# Side-chain swaps in a nanobody against receptor-type tyrosine-protein phosphatase beta

The target was a fibronectin type-III domain of human receptor-type tyrosine-protein phosphatase beta. The site spanned several strands and their neighbouring loops, with hydrophobic side chains lying among polar and charged ones.

Target sequence: APSPPSLMSFADIANTSLAITWKGPPDWTDYNDFELQWLPRDALTVFNPYNNRKSEGRIVYGLRPGRSYQFNVKTVSGDSWKTYSKPIFGSVRTKPD

Starting nanobody (VHH) sequence: EVQLVESGGRLVRTGGSLRLSCAASGSVSNLDVMGWFRQAPGKEREVVALIRTRSGRTNHADFVKGRFTISRDNAKNTVYLQMNSLKPEDTAVYYCAAFAEETEYTYWGQGTQVTVSS

In silico complex, binder last:
């Protein structure tokens, strides 16, 4: 299994959106993507500003105001048969309306 | 491969209205979200409104709340942005965007210029 990401951080926190970043595994790691998940599952979309699956962040749109979310990120390796790292976790609350 | 073509941008007076259209073609069955971003000179591109293609759920940026409305014509793979009560601050190039969740790829149109005069 690939090494997990690290150093999850949140920025640009608004009422319905936020940016989430992390540090990827070491450069020698055989990986091609990250999997981002969150709870509660009410985001409208996750946007990748660089159109690069290996980019170390995403922007999340369409969250609900004033709500706490737990995010997790895993490193992904493989294509048809995917292998996942253990997740890292972080929590954040969107701003109220 | 997806192509997005925006239309409808033009010069309007403050307080005026404008409707933007974006037609999607190509491999459109995999598109999960469509929407509008804008970029004014010297500013970063910012989200205006988004719509999920299957459910119709929308999200609008706070700065356009109550003034702009995103909608979609399912049969034509076309999204619209109805822009009311336009202000000079709305002057920007408006970009259609579409997102495929399976590939996490965002497609962009070439943009349409909206200019709001005082």
């Amino acid at each position: 299994a690939p090494s997990p990401p690290s150093l999850m951080s949140f920025a640009d926190i608004a009422n319905t959106s936020l940016a989430i970043t992390w540090k990827g595994p070491p450069d020698w790691t055989d990986y091609n993507d990250f999997e981002l998940q969150w709870l509660p599952r009410d985001a409208l979309t996750v946007f990748n500003p660089y159109n690069n699956r290996k980019s170390e962040g995403r922007i999340v749109y369409g969250l609900r105001p004033g709500r706490s979310y737990q995010f997790n990120v895993k490193t992904v390796s493989g294509d048809s048969w995917k292998t996942y790292s253990k997740p890292i976790f972080g929590s954040v609350r969107t701003k109220p309306d | 491969e997806v192509q997005l073509v925006e239309s409808g941008g033009r010069l309007v007076r403050t307080g005026g209205s404008l409707r933007l259209s974006c037609a999607a073609s190509g491999s459109v069955s995999n598109l999960d979200v469509m929407g509008w971003f804008r970029q004014a000179p010297g500013k970063e591109r910012e989200v205006v409104a988004l719509i999920r293609t299957r459910s119709g759920r929308t999200n609008h940026a706070d700065f356009v709340k109550g003034r702009f409305t995103i909608s979609r014509d399912n049969a034509k793979n076309t999204v619209y942005l109805q822009m009311n009560s336009l202000k000079p601050e709305d002057t920007a190039v408006y970009y259609c965007a579409a997102f495929a969740e399976e590939t996490e790829y965002t497609y962009w149109g070439q943009g349409t210029q909206v200019t709001v005069s005082s």

Residues are numbered sequentially along each chain, without an antibody scheme. In the starting complex, the binder's CDR1 and CDR2 gathered around target L44, its framework met target Y61 and F47, and its CDR3 reached target V46, F47, N51 and R58. All structures and binding outcomes here were computed predictions rather than measurements. Each variant carried one swap in the binder and was compared with the parent, the best design up to that point.

## R57I

The predicted binding call for R57I was a large loss. In the parent, this CDR2 arginine hydrogen-bonded to the backbone of target D42 and G62 and lay against target L44. An isoleucine side chain cannot donate such bonds, which may explain why the variant could not be placed reliably on the target.

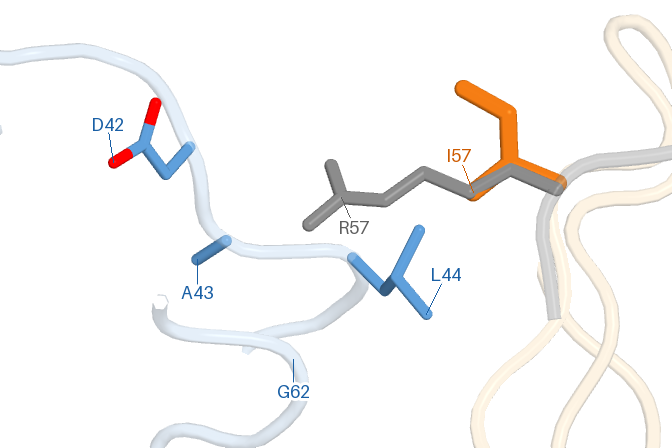
R57I is shown near target D42, L44 and G62, with the old side chain in gray, the new one in orange and target residues in blue. In every panel, a dashed line is a polar contact in that particular model; only those that persist from model to model count as bonds in the text.

## T106V

With T106V installed, the binder was predicted to be about equivalent, and the parent was kept. Valine preserved this CDR3 position's packing against target F47, but its backbone hydrogen bond to target N51 disappeared. Some packing was lost elsewhere, perhaps offset by new contacts from binder R52 and E104.

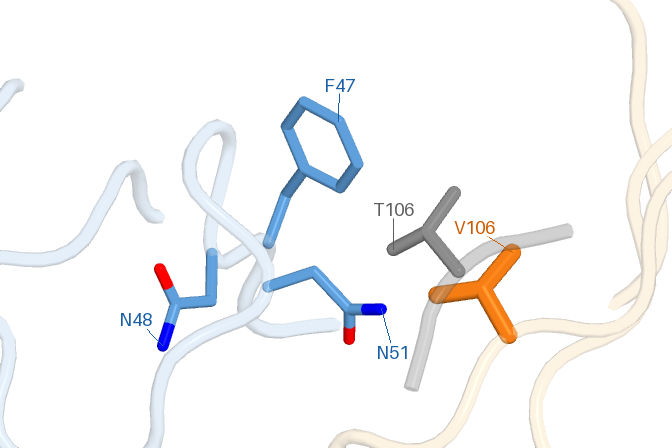
T106V is shown with target F47, N48 and N51.

## T103E

The T103E variant performed better than the parent in the predictions and replaced it. Threonine had only grazed target R53, whereas the new CDR3 residue hydrogen-bonded to it through its own backbone. Binder F99 also shifted from target V46 to F47. A negative charge plausibly suited the nearby arginine, although the glutamate formed no salt bridge.

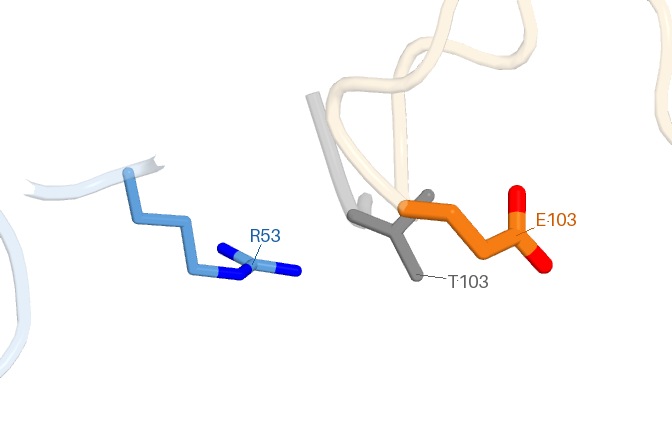
T103E is shown beside target R53.

## N59W

Introducing N59W lowered predicted binding. The CDR2 asparagine had rested on target G62, and tryptophan added a hydrogen bond to target T16 and packing against target Y61. However, binder F37 lost its own contact with Y61, and binder E102 lost a backbone bond to target R53. Accommodating the large ring may have cost more than it returned.

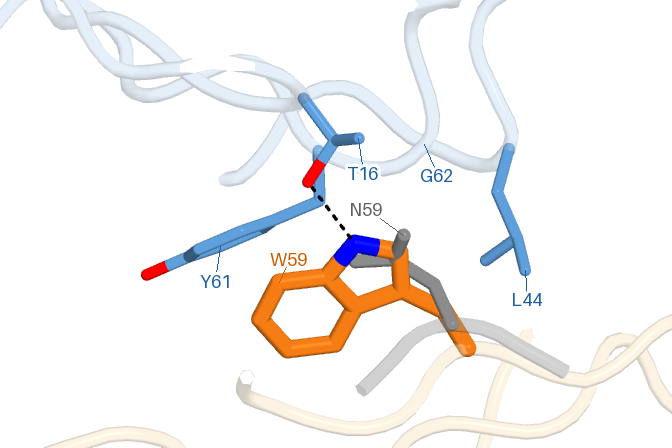
N59W is shown with target T16, Y61 and G62.

## L50F

Variant L50F was modelled as a severely compromised binder. The CDR2 leucine had sat against both target L44 and Y61, and with phenylalanine no dependable complex emerged. The rigid, larger ring was probably a poor fit for this hydrophobic space.

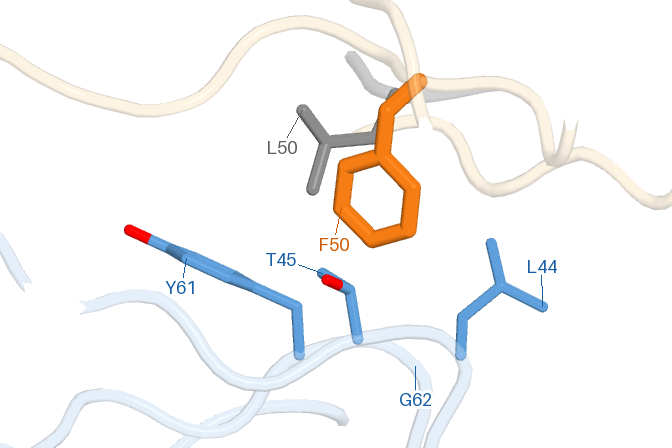
L50F is shown with target L44, T45 and Y61.

## N59R

With N59R engineered in, the binder was predicted to be a far looser partner. A compact, neutral residue next to target G62 became long and positively charged, and the binding arrangement became uncertain. As with tryptophan, crowding was a possible cause.

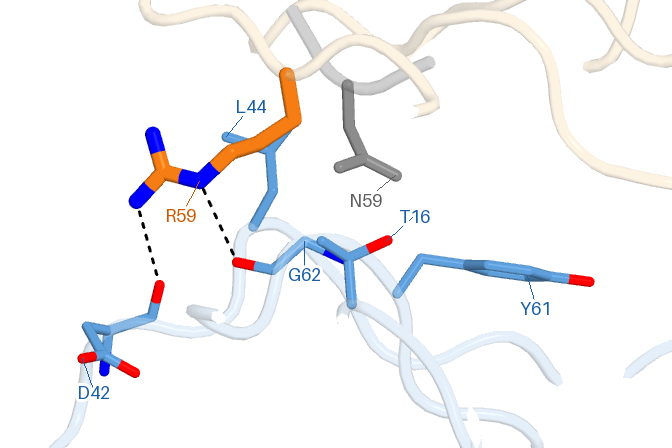
N59R is shown with target T16, D42, Y61 and G62.

## N59G

The computed call for N59G was a large loss. Glycine removed the side chain beside target G62 and made the backbone more flexible, and no trustworthy complex was obtained. Since both larger and smaller residues fared worse, this position appeared to prefer something close to asparagine in size.

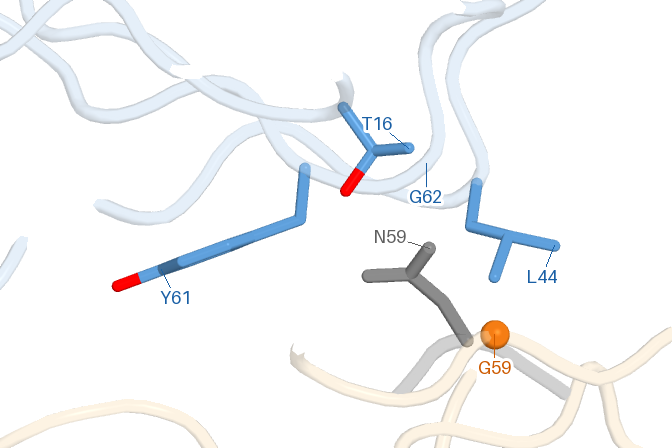
N59G is shown with target T16, Y61 and G62.

## R57S

With R57S installed, the binder was predicted to be far inferior, and its position on the target was unresolved. Serine can form hydrogen bonds, but it was probably too short to span the backbones of target D42 and G62 as arginine had.

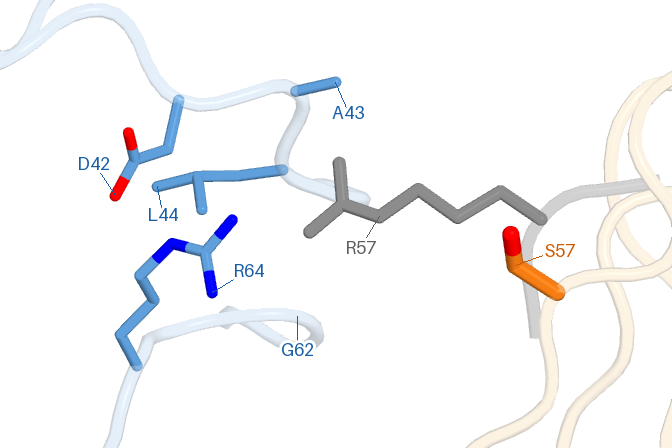
R57S is shown with target D42, L44, G62 and R64.

## E101K

The E101K variant performed worse than the parent in the predictions. In the parent, CDR3 residue E101 hydrogen-bonded to target T45, whereas lysine found no stable partner. Binder R52 gained a bond to the backbone of target A43, but this apparently did not make up for the lost bond or the reversed charge.

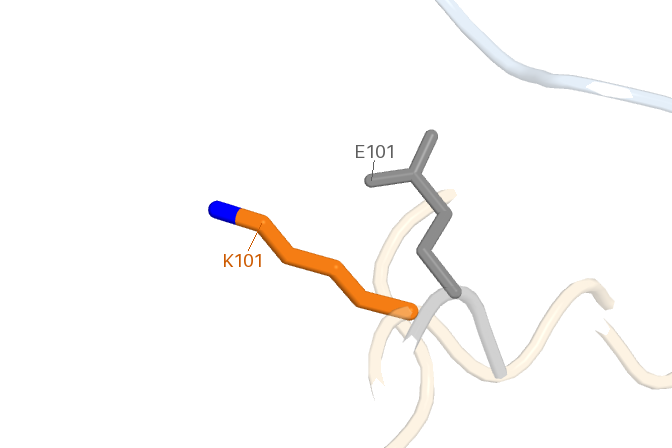
E101K is shown with the old binder laid onto the new pose and no target residue near enough to draw.

## L31I

Introducing L31I raised predicted binding, and the swap joined T103E in the parent. Neither leucine nor isoleucine at this CDR1 position made lasting contact with the target, so the contacts did not explain the gain. An indirect effect on the loop's shape was one possibility.

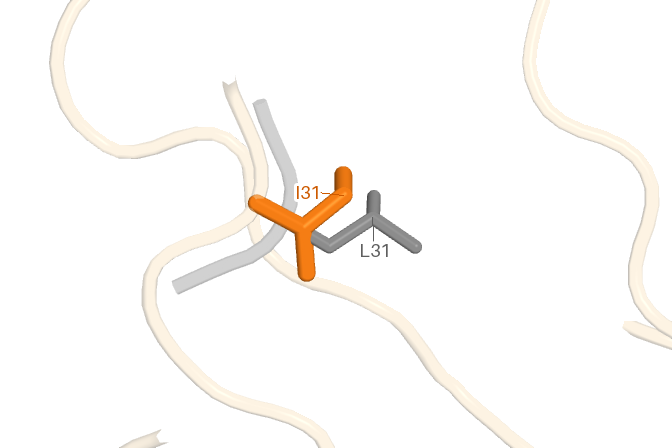
L31I is shown with no target residue close enough to draw.

## E101N

Variant E101N behaved in the model much like the parent and was not carried forward. Asparagine kept the hydrogen bond to target T45, packed against that residue and bonded to the backbone of target L44. Meanwhile, binder R52 lost its bond to that same backbone and binder E102 its bond to target R53, so gains and losses may have cancelled.

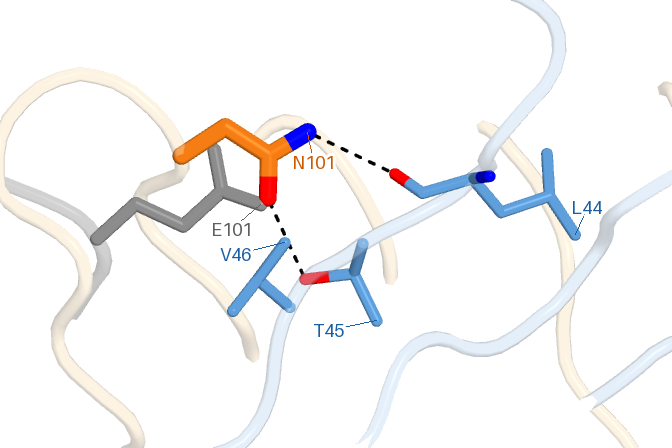
E101N is shown with target L44, T45 and V46.

## E104D

With E104D engineered in, the binder was predicted to be a tighter partner and became the parent. The CDR3 glutamate had formed salt bridges with target R53 and R58. Aspartate, one methylene shorter, gave up R53, kept R58, and both hydrogen-bonded to and packed against target N48. Binder D62 also gained a bond to target N15. The shorter acid seemed to fit this polar patch better, even though it remained near the like charge of target D33.

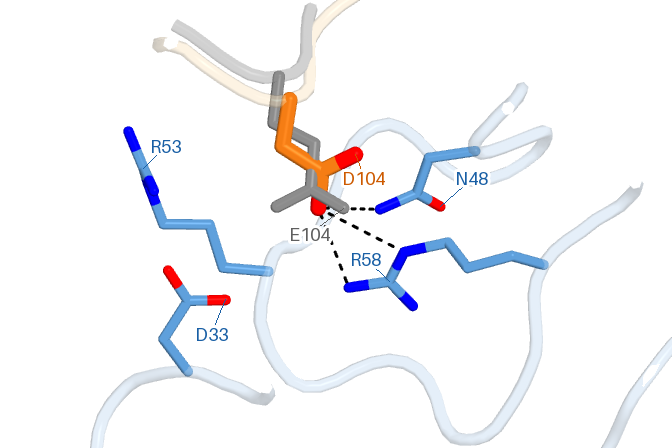
E104D is shown with target D33, N48, R53 and R58.

## Y105E

The predicted call for Y105E was a large loss. The CDR3 tyrosine had leaned on target N51, and the variant yielded no reliable complex. Either losing the broad aromatic surface or adding charge to an already acidic loop could have been responsible.

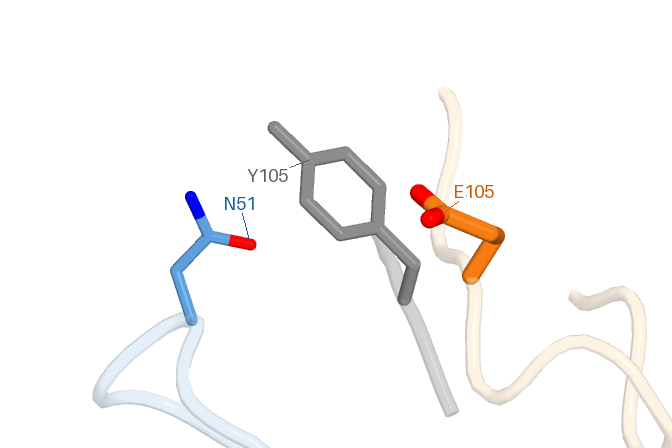
Y105E is shown beside target N51.

## E101Q

With E101Q installed, the binder was computed to be roughly equivalent, and the parent stayed. Like asparagine, glutamine bonded to target T45 and the backbone of target L44, while binder E102 lost its bond to target R53. The tolerance of both amides, unlike lysine, suggested that hydrogen bonding to T45 mattered more than a negative charge.

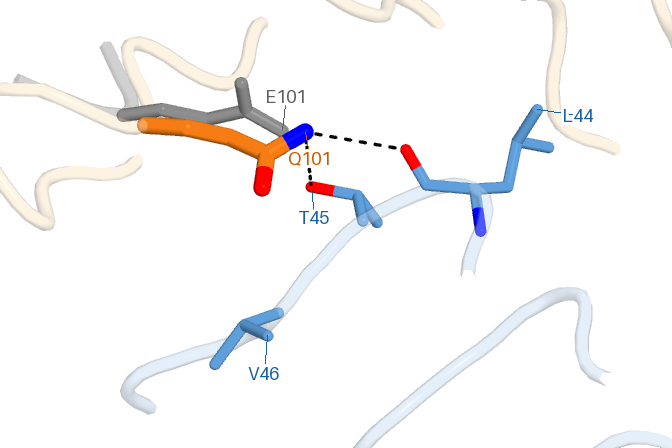
E101Q is shown with target L44, T45 and V46.

## R57S alongside L31I and E104D

On a parent that now also carried L31I and E104D, the R57S variant again performed far worse in the predictions. This time the complex could be interpreted: serine only brushed target L44 and made neither of arginine's bonds to the backbone of target D42 and G62. This supported the inference that the position needed a long hydrogen-bond donor.

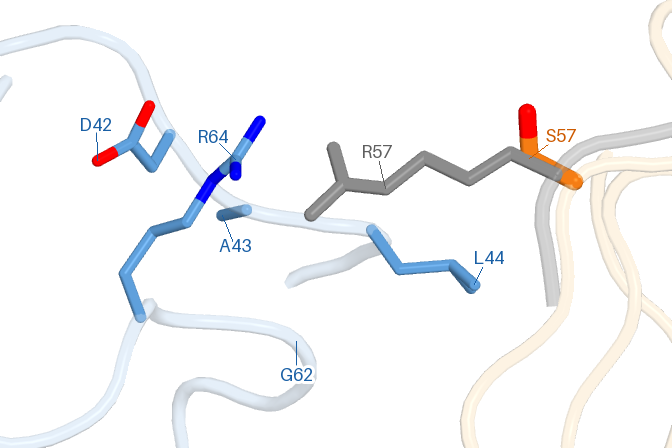
R57S is shown with target D42, A43, L44, G62 and R64.

## D104Q

Introducing D104Q lowered predicted binding. Glutamine removed the like-charge pairing with target D33 and hydrogen-bonded to target D33 and R58, but the salt bridge to R58 and the contacts with target N48 were gone. Those interactions appeared to be worth more than relief from the repulsion.

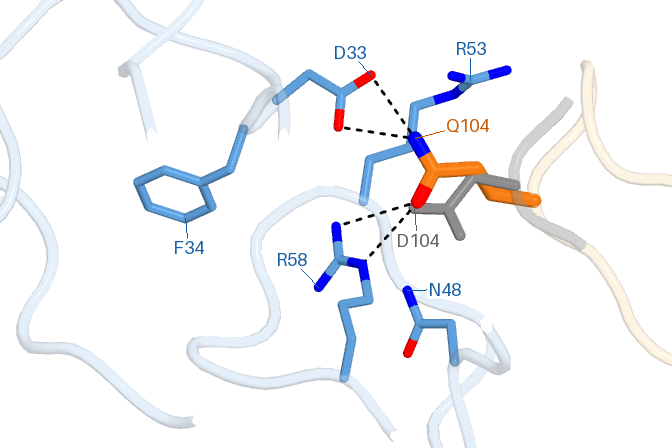
D104Q is shown with target D33, N48, R53 and R58.

## L50M

Variant L50M was modelled as a severely compromised binder. Methionine retained leucine's packing against target L44 and Y61 and also reached target T45, while binder F37 lost contact with target F47. These modest changes did not account for so large a drop. Together with L50F, the result suggested that leucine's shape mattered beyond its hydrophobicity.

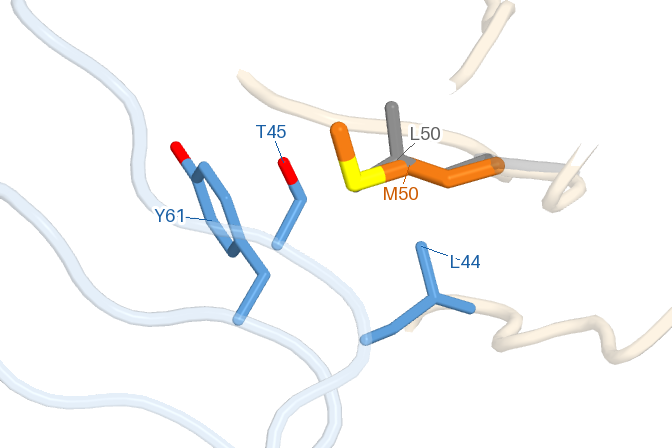
L50M is shown with target L44, T45 and Y61.

## F99I

With F99I engineered in, the binder was predicted to be a tighter partner, and the swap was kept. The CDR3 phenylalanine had pressed against target T45 and F47, whereas isoleucine only skimmed target T45, V46 and F47. Elsewhere, binder N59 gained a hydrogen bond to target T16. The smaller side chain may have let the binder settle better, though its own contacts did not explain the gain.

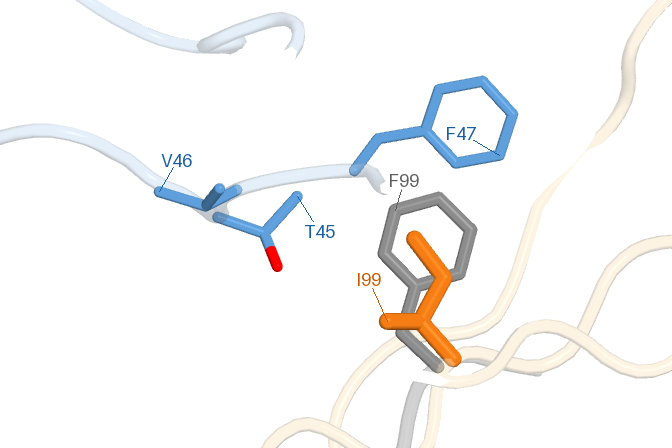
F99I is shown with target T45, V46 and F47.

## L31I, F99I, T103E and E104D together

The best design overall carried L31I, F99I, T103E and E104D. Its predicted binding was far better than that of the starting nanobody, and its interface was modelled with confidence.

Final sequence: EVQLVESGGRLVRTGGSLRLSCAASGSVSNIDVMGWFRQAPGKEREVVALIRTRSGRTNHADFVKGRFTISRDNAKNTVYLQMNSLKPEDTAVYYCAAIAEEEDYTYWGQGTQVTVSS

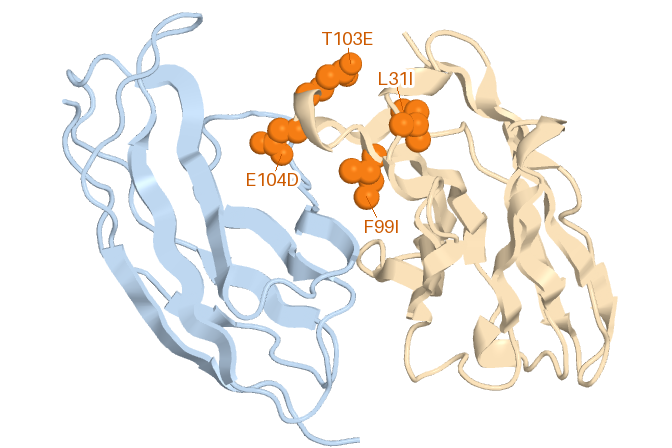
The whole final complex is shown with the target in pale blue, the binder in pale orange and the side chains that differ from the start as orange spheres.

The predictions favored a binder that covered target L44, Y61 and G62 with a closely fitted CDR2. This meant leucine at binder position 50, a long arginine at 57 to reach the target backbone, and a compact asparagine at 59. Every replacement tried at these positions lowered predicted binding, usually severely. Around them, binder V33 covered target L44 and T45, binder V47 met target Y61, and binder F37, T106 and W108 lay against target F47.

In CDR3, the predictions favored an acid or amide at 101 to bond with target T45, glutamate over threonine at 103, the short acid aspartate at 104 to engage target N48 and R58, and tyrosine at 105 against target N51. Isoleucine was preferred at 31 and 99, although these residues, like E103, made little or no direct contact in the final complex.

The changes to avoid were reshaping binder position 50, shortening 57, enlarging or removing the side chain at 59, placing lysine at 101, neutralizing 104 and trading the ring at 105 for an acid. Extra contacts at a swapped residue were a poor guide on their own, since they often came with losses elsewhere in the modelled interface.